The binder covers a two-part surface on its target, an SRPBCC family protein from Mycobacteriaceae. One part is a largely nonpolar loop, and the other is a helix face where charged and hydrophobic side chains sit together. Every structure and binding outcome here is computed, and none has been measured.

The target sequence is MILFERSFAYTPTLIWQVMVDPDLWSLQTNGFRPEVGCQYRITHPAIMGTRLLGTGDCTVVAADPGRLLAVEFVGAVREGDPARWTISHGLAATDGGTTVLTTHLDGVDIHDQSERVLLRIVTDSTARSLHLLNERLHTRH

The starting design, a 75-residue minibinder, is MTDEEAAEKVARMFLAQMKKEGKIEDLRGDEGGDLLLAEFHFWFKREKDAGELDEEETQKIFPIIMKKVKEKLRS

Here is the predicted structure of the unmutated complex.
């Protein structure tokens, strides 16, 4: 599913440089690098009332500078099947000198309450990160 | 402090913040509880990061907290 589609008045290369900064994303990460095969872990409080423990194992599956960053996420659970999502951010330059950033989520089970709650959390967190991305781009020029 | 007393305090803190943010009516309309769980998560993360709440203690009493939150939303 497309989570966000947003235009920026900056080149794909500049957006990429800011986008791969680990501090941009609201999740605490350890060991993230924009390199295919990079494995890192995220930790945050457990999502109370769900089967999600709040930790996840991430693998970078695409890291094409100025074009695509994609990560496979496996969310730790107390029971049942793990949440297995692919989160991707694609960049495409337009004829008008802007760049469109598209955030895509794959593998979300909307019939699982725990995954619906996580979707709400990721949606809000991603919106905050895209706002911060725009602010950092503006400061840099 | 008993678990009931602690859960009452947490429920009141949470709903006071939700009222300030204008979210009470949305929470009342939340039949499945998806919004409630997501909003509690965001609120709790802020309180934990600020050193106001402990994760292990809050998880222990979480069912009581949710019972009290739901009771207060119905009133």

The binder's third helix lies against both the target helix, from Q113 to D124, and the target loop around P45 to G49. Its fourth helix adds contacts to that loop. Mutations always refer to the binder, and each round is built on and compared with the incumbent, the best design so far.

Round 1 is D34H+A38M+E55S. The binder's D34 hydrogen-bonds to target Q113 and forms a salt bridge with R116, its A38 rests against target R120, and its E55 touches target P45 while hydrogen-bonding to the backbone of A46. The variant is predicted to bind far worse. It finds no reliable placement, so there are no new contacts to read. Removing two carboxylates with polar partners is a plausible cause, though the bulkier methionine may contribute.

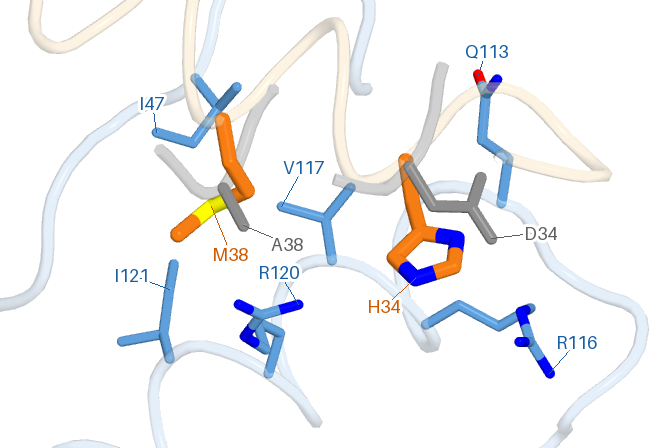
D34H and A38M near target Q113, R116 and R120, with old side chains in gray, new ones in orange and target residues in blue. In every panel, a dashed line is a polar contact in that particular model; the text goes by what most predictions agree on, which may be fewer bonds.

Round 2 tries L35I+L37H+F44Y. These hydrophobic binder residues meet target R120, the G49/V117 pair and M48, respectively. Computed binding drops sharply. The replacements keep those partners, and the tyrosine adds target P45, but the binder's G32 and D34 both lose their hydrogen bonds to target Q113. A polar histidine may sit poorly between glycine and valine and disturb the neighboring bonds.

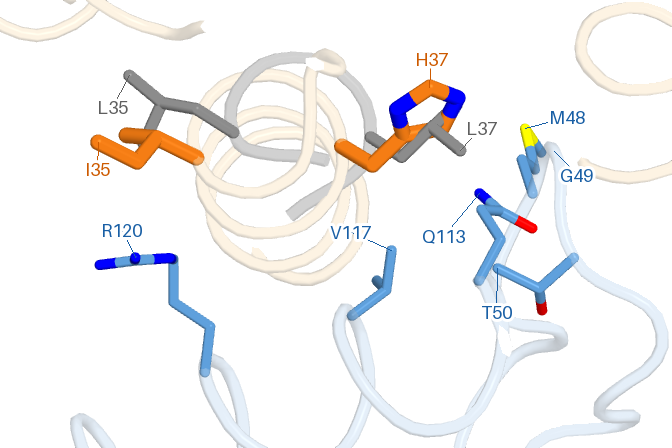
L37H and L35I with target G49, V117 and R120.

In round 3, G32A+A38Y+Q59S, the binder's G32 starts with a backbone hydrogen bond to target Q113, A38 with its R120 contact, and Q59 with only a glancing touch on target M48. The prediction comes out about level, and the incumbent stays. The backbone bond survives, and the tyrosine reaches target I121 and hydrogen-bonds to D124. However, the binder's H41 and F42 lose I121, and F42 also loses D124, so gains and losses may cancel.

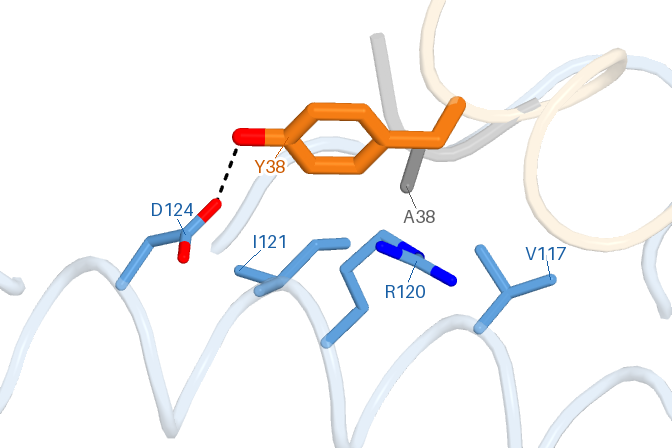
A38Y among target R120, I121 and D124.

Round 4 makes H41V+E55Q+Q59H. The binder's H41 spans target I47 and I121, linking loop and helix, while E55 holds the loop backbone and Q59 grazes target M48. This combination is predicted to diminish binding greatly. The valine keeps both isoleucines and adds target P45 and A46, and the new histidine packs against M48. The glutamine, though, only brushes target A46. The lost backbone hydrogen bond may matter more than the added packing.

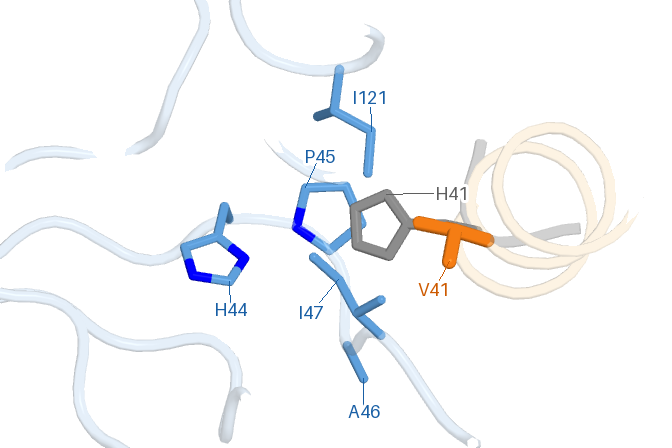
H41V beside target P45, A46, I47 and I121.

L37F+F42K+F44E follows in round 5. The binder's L37 lies on target G49 and V117, F42 on target I121 and D124, and F44 on target M48. The design comes out far behind in the prediction, with no dependable binding geometry. Two aromatic rings have become charged groups facing hydrophobic partners, which probably costs more than a lysine could recover from the nearby target D124.

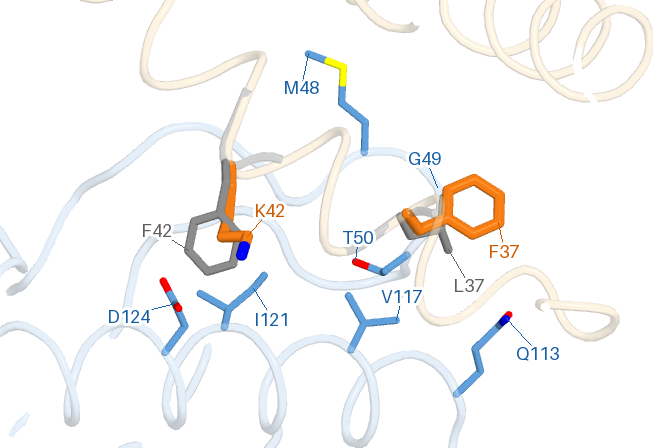
L37F and F42K with target G49, V117, I121 and D124.

Round 6 brings G32P+L35F+A38E, changing the binder residue whose backbone bonds to target Q113 and the two that flank target R120. Computed binding hardly moves, and nothing is carried forward. Proline keeps the backbone bond and phenylalanine keeps the R120 contact. The glutamate forms a salt bridge with R120 but also approaches target D124, so repulsion may offset the attraction.

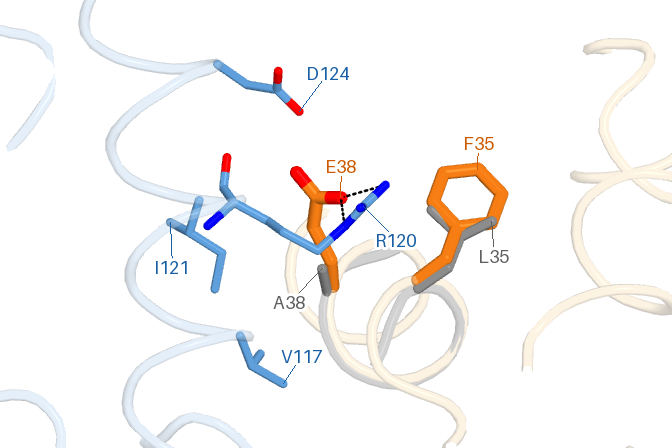
A38E and L35F near target R120 and D124.

Round 7 is L37R+F42Y+F62K. Besides the binder's L37 on target G49 and V117 and its F42 on target I121 and D124, this alters F62, which covers target M48 and G49. Predicted binding falls steeply, and the complex has no trustworthy arrangement. Two long cationic side chains now occupy positions that faced an uncharged patch, a likely mismatch. The tyrosine's own effect cannot be separated out.

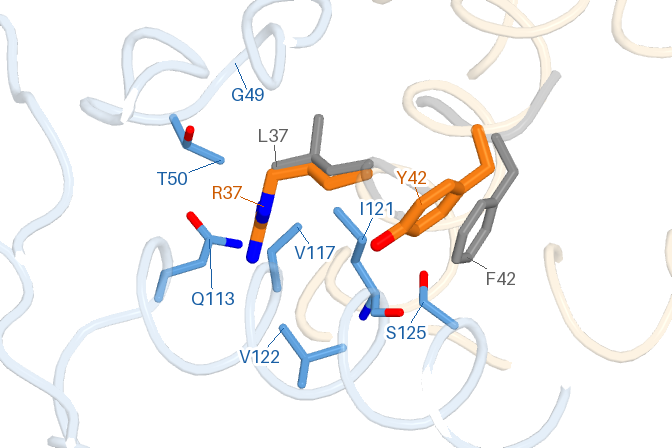
F42Y and L37R with target G49, V117 and I121.

For round 8 the mutations are D34A+F44L+Q59E. The binder's D34 engages target Q113 and R116, while F44 packs against target M48 and Q59 just reaches it. The variant is predicted to bind much worse. Leucine and glutamate both contact M48, but alanine can only rest against R116, with no salt bridge or hydrogen bond. The binder's E55 also lets go of target P45 and A46, so polar anchors disappear on both parts of the site, which could explain the loss.

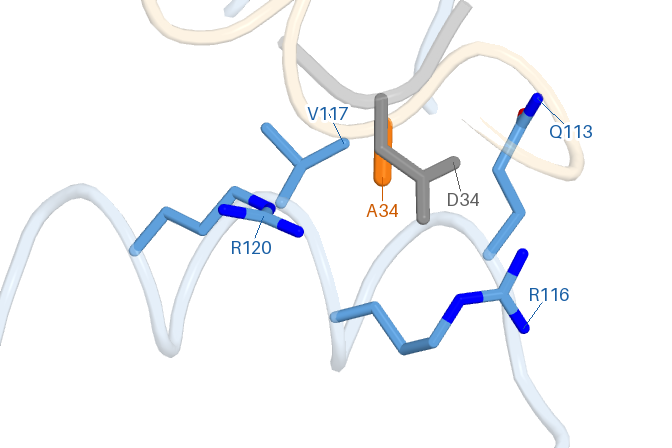
D34A facing target Q113 and R116.

Round 9 places aromatics at three nearby positions with D34Y+L35W+L37F. The original binder residues contact target Q113 and R116, R120, and G49 and V117, in that order. Computed binding goes down a long way. The tyrosine lies against target R116 and V117 without the aspartate's polar bonds, the tryptophan stays on R120, and the phenylalanine keeps V117 but loses G49. Extra bulk seems a poor substitute for charge pairing and a close fit.

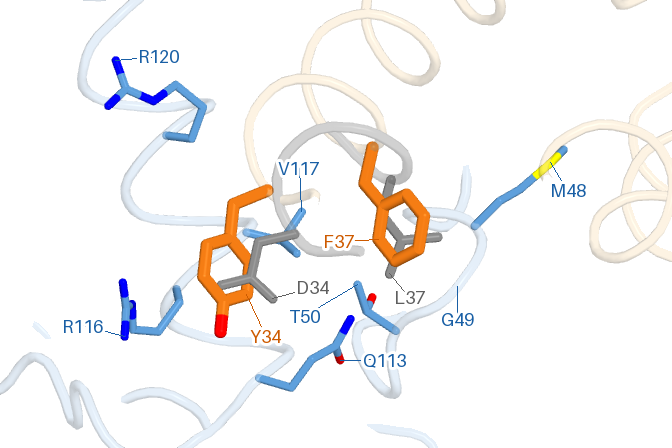
D34Y and L37F near target G49, Q113, R116 and V117.

Round 10 tests A38M+F40K+F62Y. The binder's A38 touches target R120, F40 lightly brushes target M48, and F62 covers M48 and G49. The set is predicted to diminish binding severely. The binder shifts: methionine reaches target I47, V117 and I121 as well as R120, lysine hydrogen-bonds to the M48 backbone, and tyrosine loses G49. The binder's H41 and F42 come off target I121, and G32 loses its bond to target Q113. The methionine may be displacing its neighbors, although position 38 has accepted other large side chains.

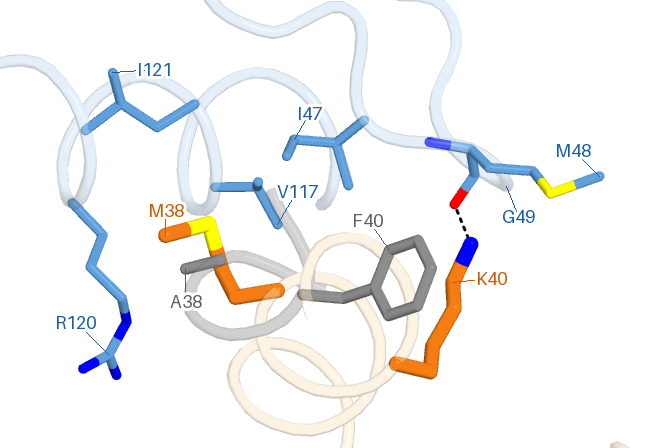
A38M and F40K with target I47, M48, V117, R120 and I121.

Round 11 is H41Y+K48Y+Q59E. The binder's H41 bridges target I47 and I121, while K48 and Q59 make only marginal contact with target P45 and M48, respectively. Together the mutations are predicted to boost binding, and all three enter the new incumbent. The binder's Y41 retains the bridge, Y48 packs against target P45, and E59 lies on target M48 and forms a salt bridge with R78. Firming up two peripheral contacts while keeping the center is the likely benefit. Q59E also appeared in round 8, so it does not guarantee a gain.

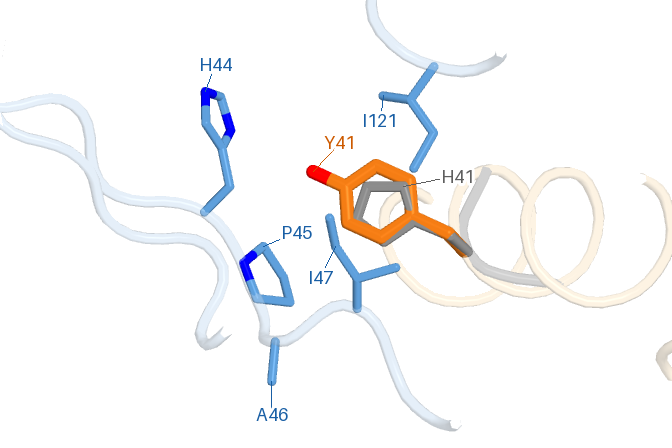
H41Y with target P45, I47 and I121.

Round 12 applies D34R+F42Y+F44Y to this new incumbent. The binder's D34 still pairs with target Q113 and R116, F42 sits on target I121 and D124, and F44 now touches both target P45 and M48. The prediction puts the variant far behind, without a credible docked position. Charge reversal is the obvious suspect, since an arginine would face target R116, but the two added hydroxyls may also be unwelcome.

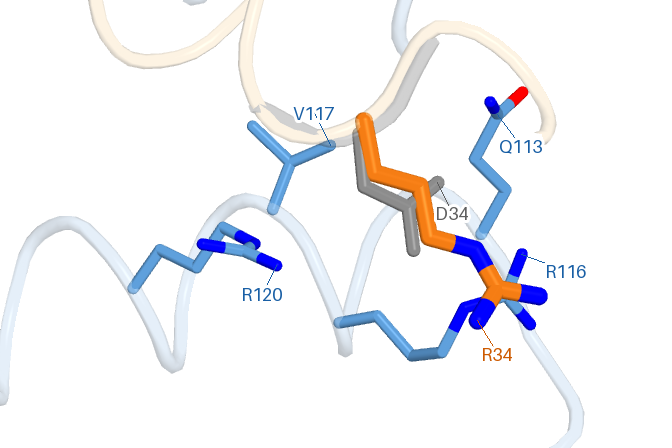
D34R near target Q113, R116 and R120.

In round 13, Y41Q+F44L+K45I, the binder's Y41 begins on target I47 and I121, F44 on target P45 and M48, and K45 on target H44 and P45. Computed binding is essentially unchanged, so the incumbent is kept. Glutamine preserves both isoleucine contacts and hydrogen-bonds to the backbone of target A46 and M48, perhaps compensating for the lost ring. Leucine keeps M48, and isoleucine keeps the lysine's partners. With F44L tolerated here and Q59E already present, D34A becomes the likeliest cause of the loss in round 8.

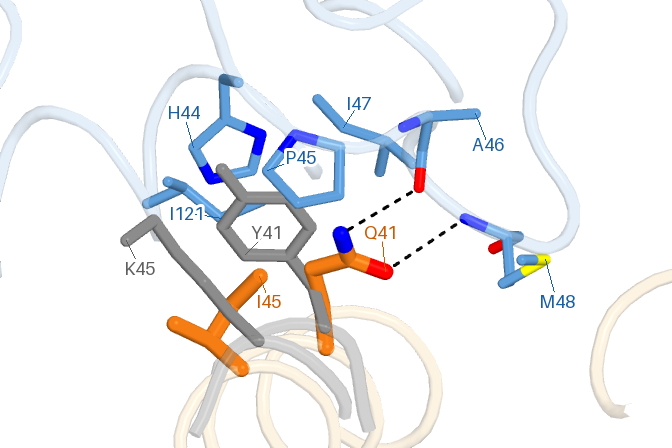
Y41Q and K45I with target H44, P45, A46, I47, M48 and I121.

Round 14 combines D34E+K45W+E55T. It changes the binder's polar links to target Q113 and R116 and to the A46 backbone, along with the lysine on target H44 and P45. The design is predicted to bind worse. Glutamate keeps the R116 salt bridge, but neither it nor the binder's G32 bonds to Q113. Tryptophan retains H44 and P45, while threonine gives up the A46 bond. Keeping the charge may explain why the loss is milder than with the earlier replacements of D34, while the extra methylene may spoil the geometry.

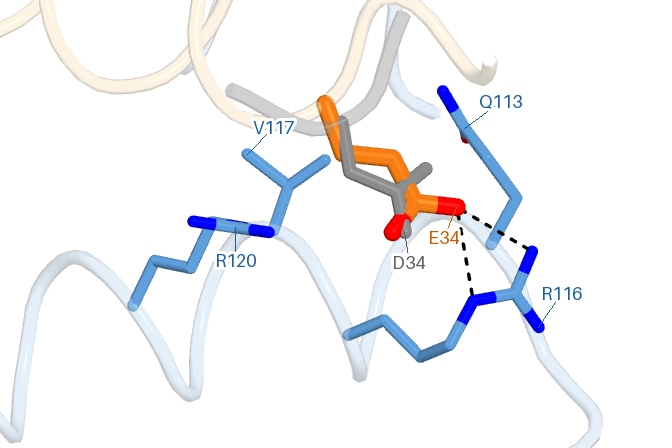
D34E beside target Q113, R116 and V117.

Round 15 makes F42Y+F44W+T58E. The binder's F42 contacts target I121 and D124, F44 contacts target P45 and M48, and T58 also lies against M48. Computed binding goes down heavily. The tyrosine adds a hydrogen bond to the I121 backbone, and tryptophan and glutamate both keep M48. Yet binder positions 44, 48 and 55 all lose target P45, and the bond to A46 disappears. Larger side chains around M48 may be prying the loop away.

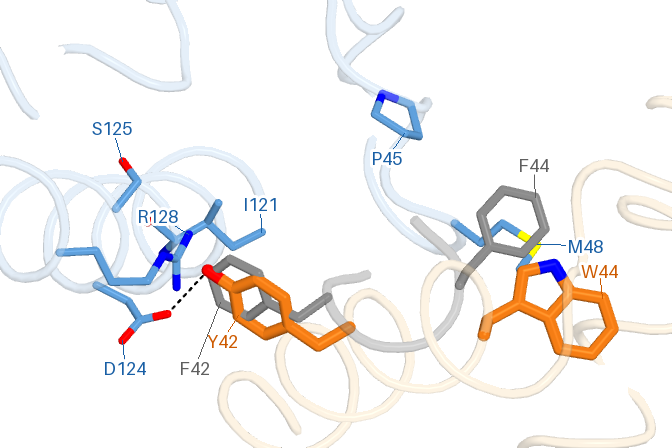
F42Y and F44W with target P45, M48, I121 and D124.

Round 16 is F42I+T58V+I64K. The binder's F42 packs against target I121 and D124, T58 meets target M48, and I64 has no consistent contact with the target. This variant comes out ahead in the prediction and becomes the incumbent, with all three mutations. Each position keeps the same partners or lack of them, so the contacts do not explain the gain. Isoleucine may fit more compactly, valine may suit methionine better than threonine's hydroxyl does, and lysine may be more comfortable in solvent.

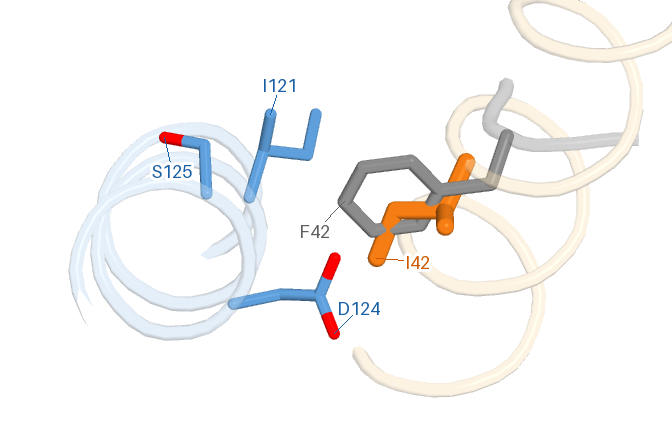
F42I near target I121, D124 and S125.

Round 17 tries D34M+F40D+I42W. The binder's D34 holds target Q113 and R116, F40 skims target M48, and I42 sits on target I121 and D124. The variant is predicted to bind far worse, and no convincing complex emerges. Methionine cannot form the salt bridge, aspartate brings charge near a nonpolar loop, and tryptophan may be too large. Any of these could be responsible.

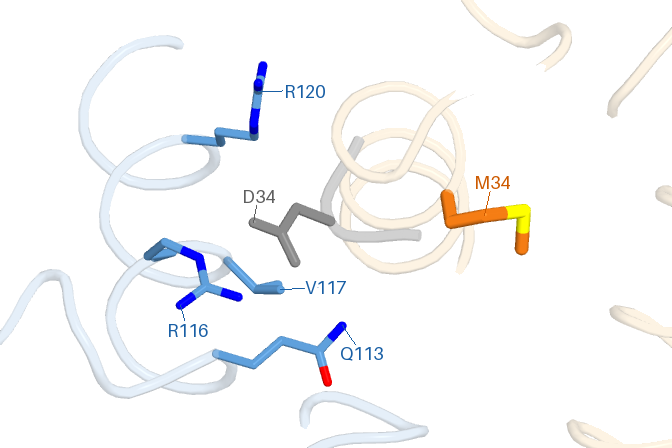
D34M with target Q113, R116 and R120.

The best design overall is that of round 16, which carries H41Y+F42I+K48Y+T58V+Q59E+I64K and is predicted to bind far better than the start, with a confidently modelled interface.

Its sequence is MTDEEAAEKVARMFLAQMKKEGKIEDLRGDEGGDLLLAEFYIWFKREYDAGELDEEEVEKIFPKIMKKVKEKLRS

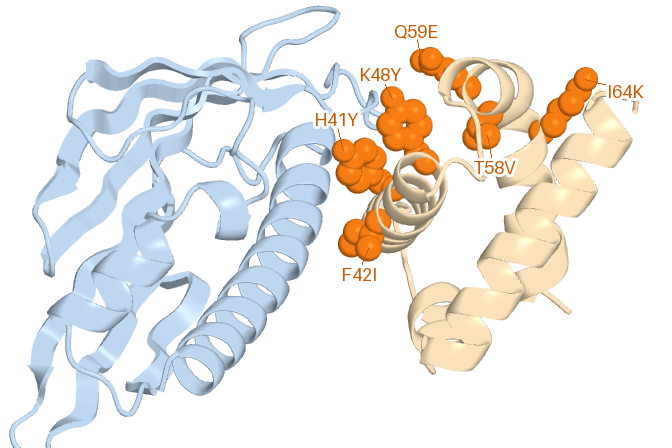
The whole final complex, with the target in pale blue, the binder in pale orange and side chains that differ from the start as orange spheres.

For this target, the predictions favor a polar anchor on each part of the site. Binder D34 pairs with target Q113 and R116, helped by the backbone of binder residue 32, and binder E55 bonds to the backbone of target A46. Every variant that replaced either acid came out behind, though always with other mutations present.

Between the anchors, the predictions favor leucine at binder position 37 against target G49 and V117, a side chain at 41 that spans target I47 and I121, such as tyrosine or glutamine, and a compact hydrophobe like isoleucine at 42. Target M48 is best served by nonpolar binder residues: phenylalanine or leucine at 44, valine at 58 and phenylalanine at 62. At the rim, the best design has Y48 on target P45 and E59 paired with target R78. Binder positions 32, 35, 38 and 45 accept some variation without predicted gain.

The changes to avoid are those that accompanied large predicted losses: removing or reversing the charge at binder position 34, putting polar or bulkier residues at 37, placing lysine, tyrosine or tryptophan at 42, and introducing charge at 40, 44 or 62. Added contacts appear to be worth little if they cost the binder its anchors.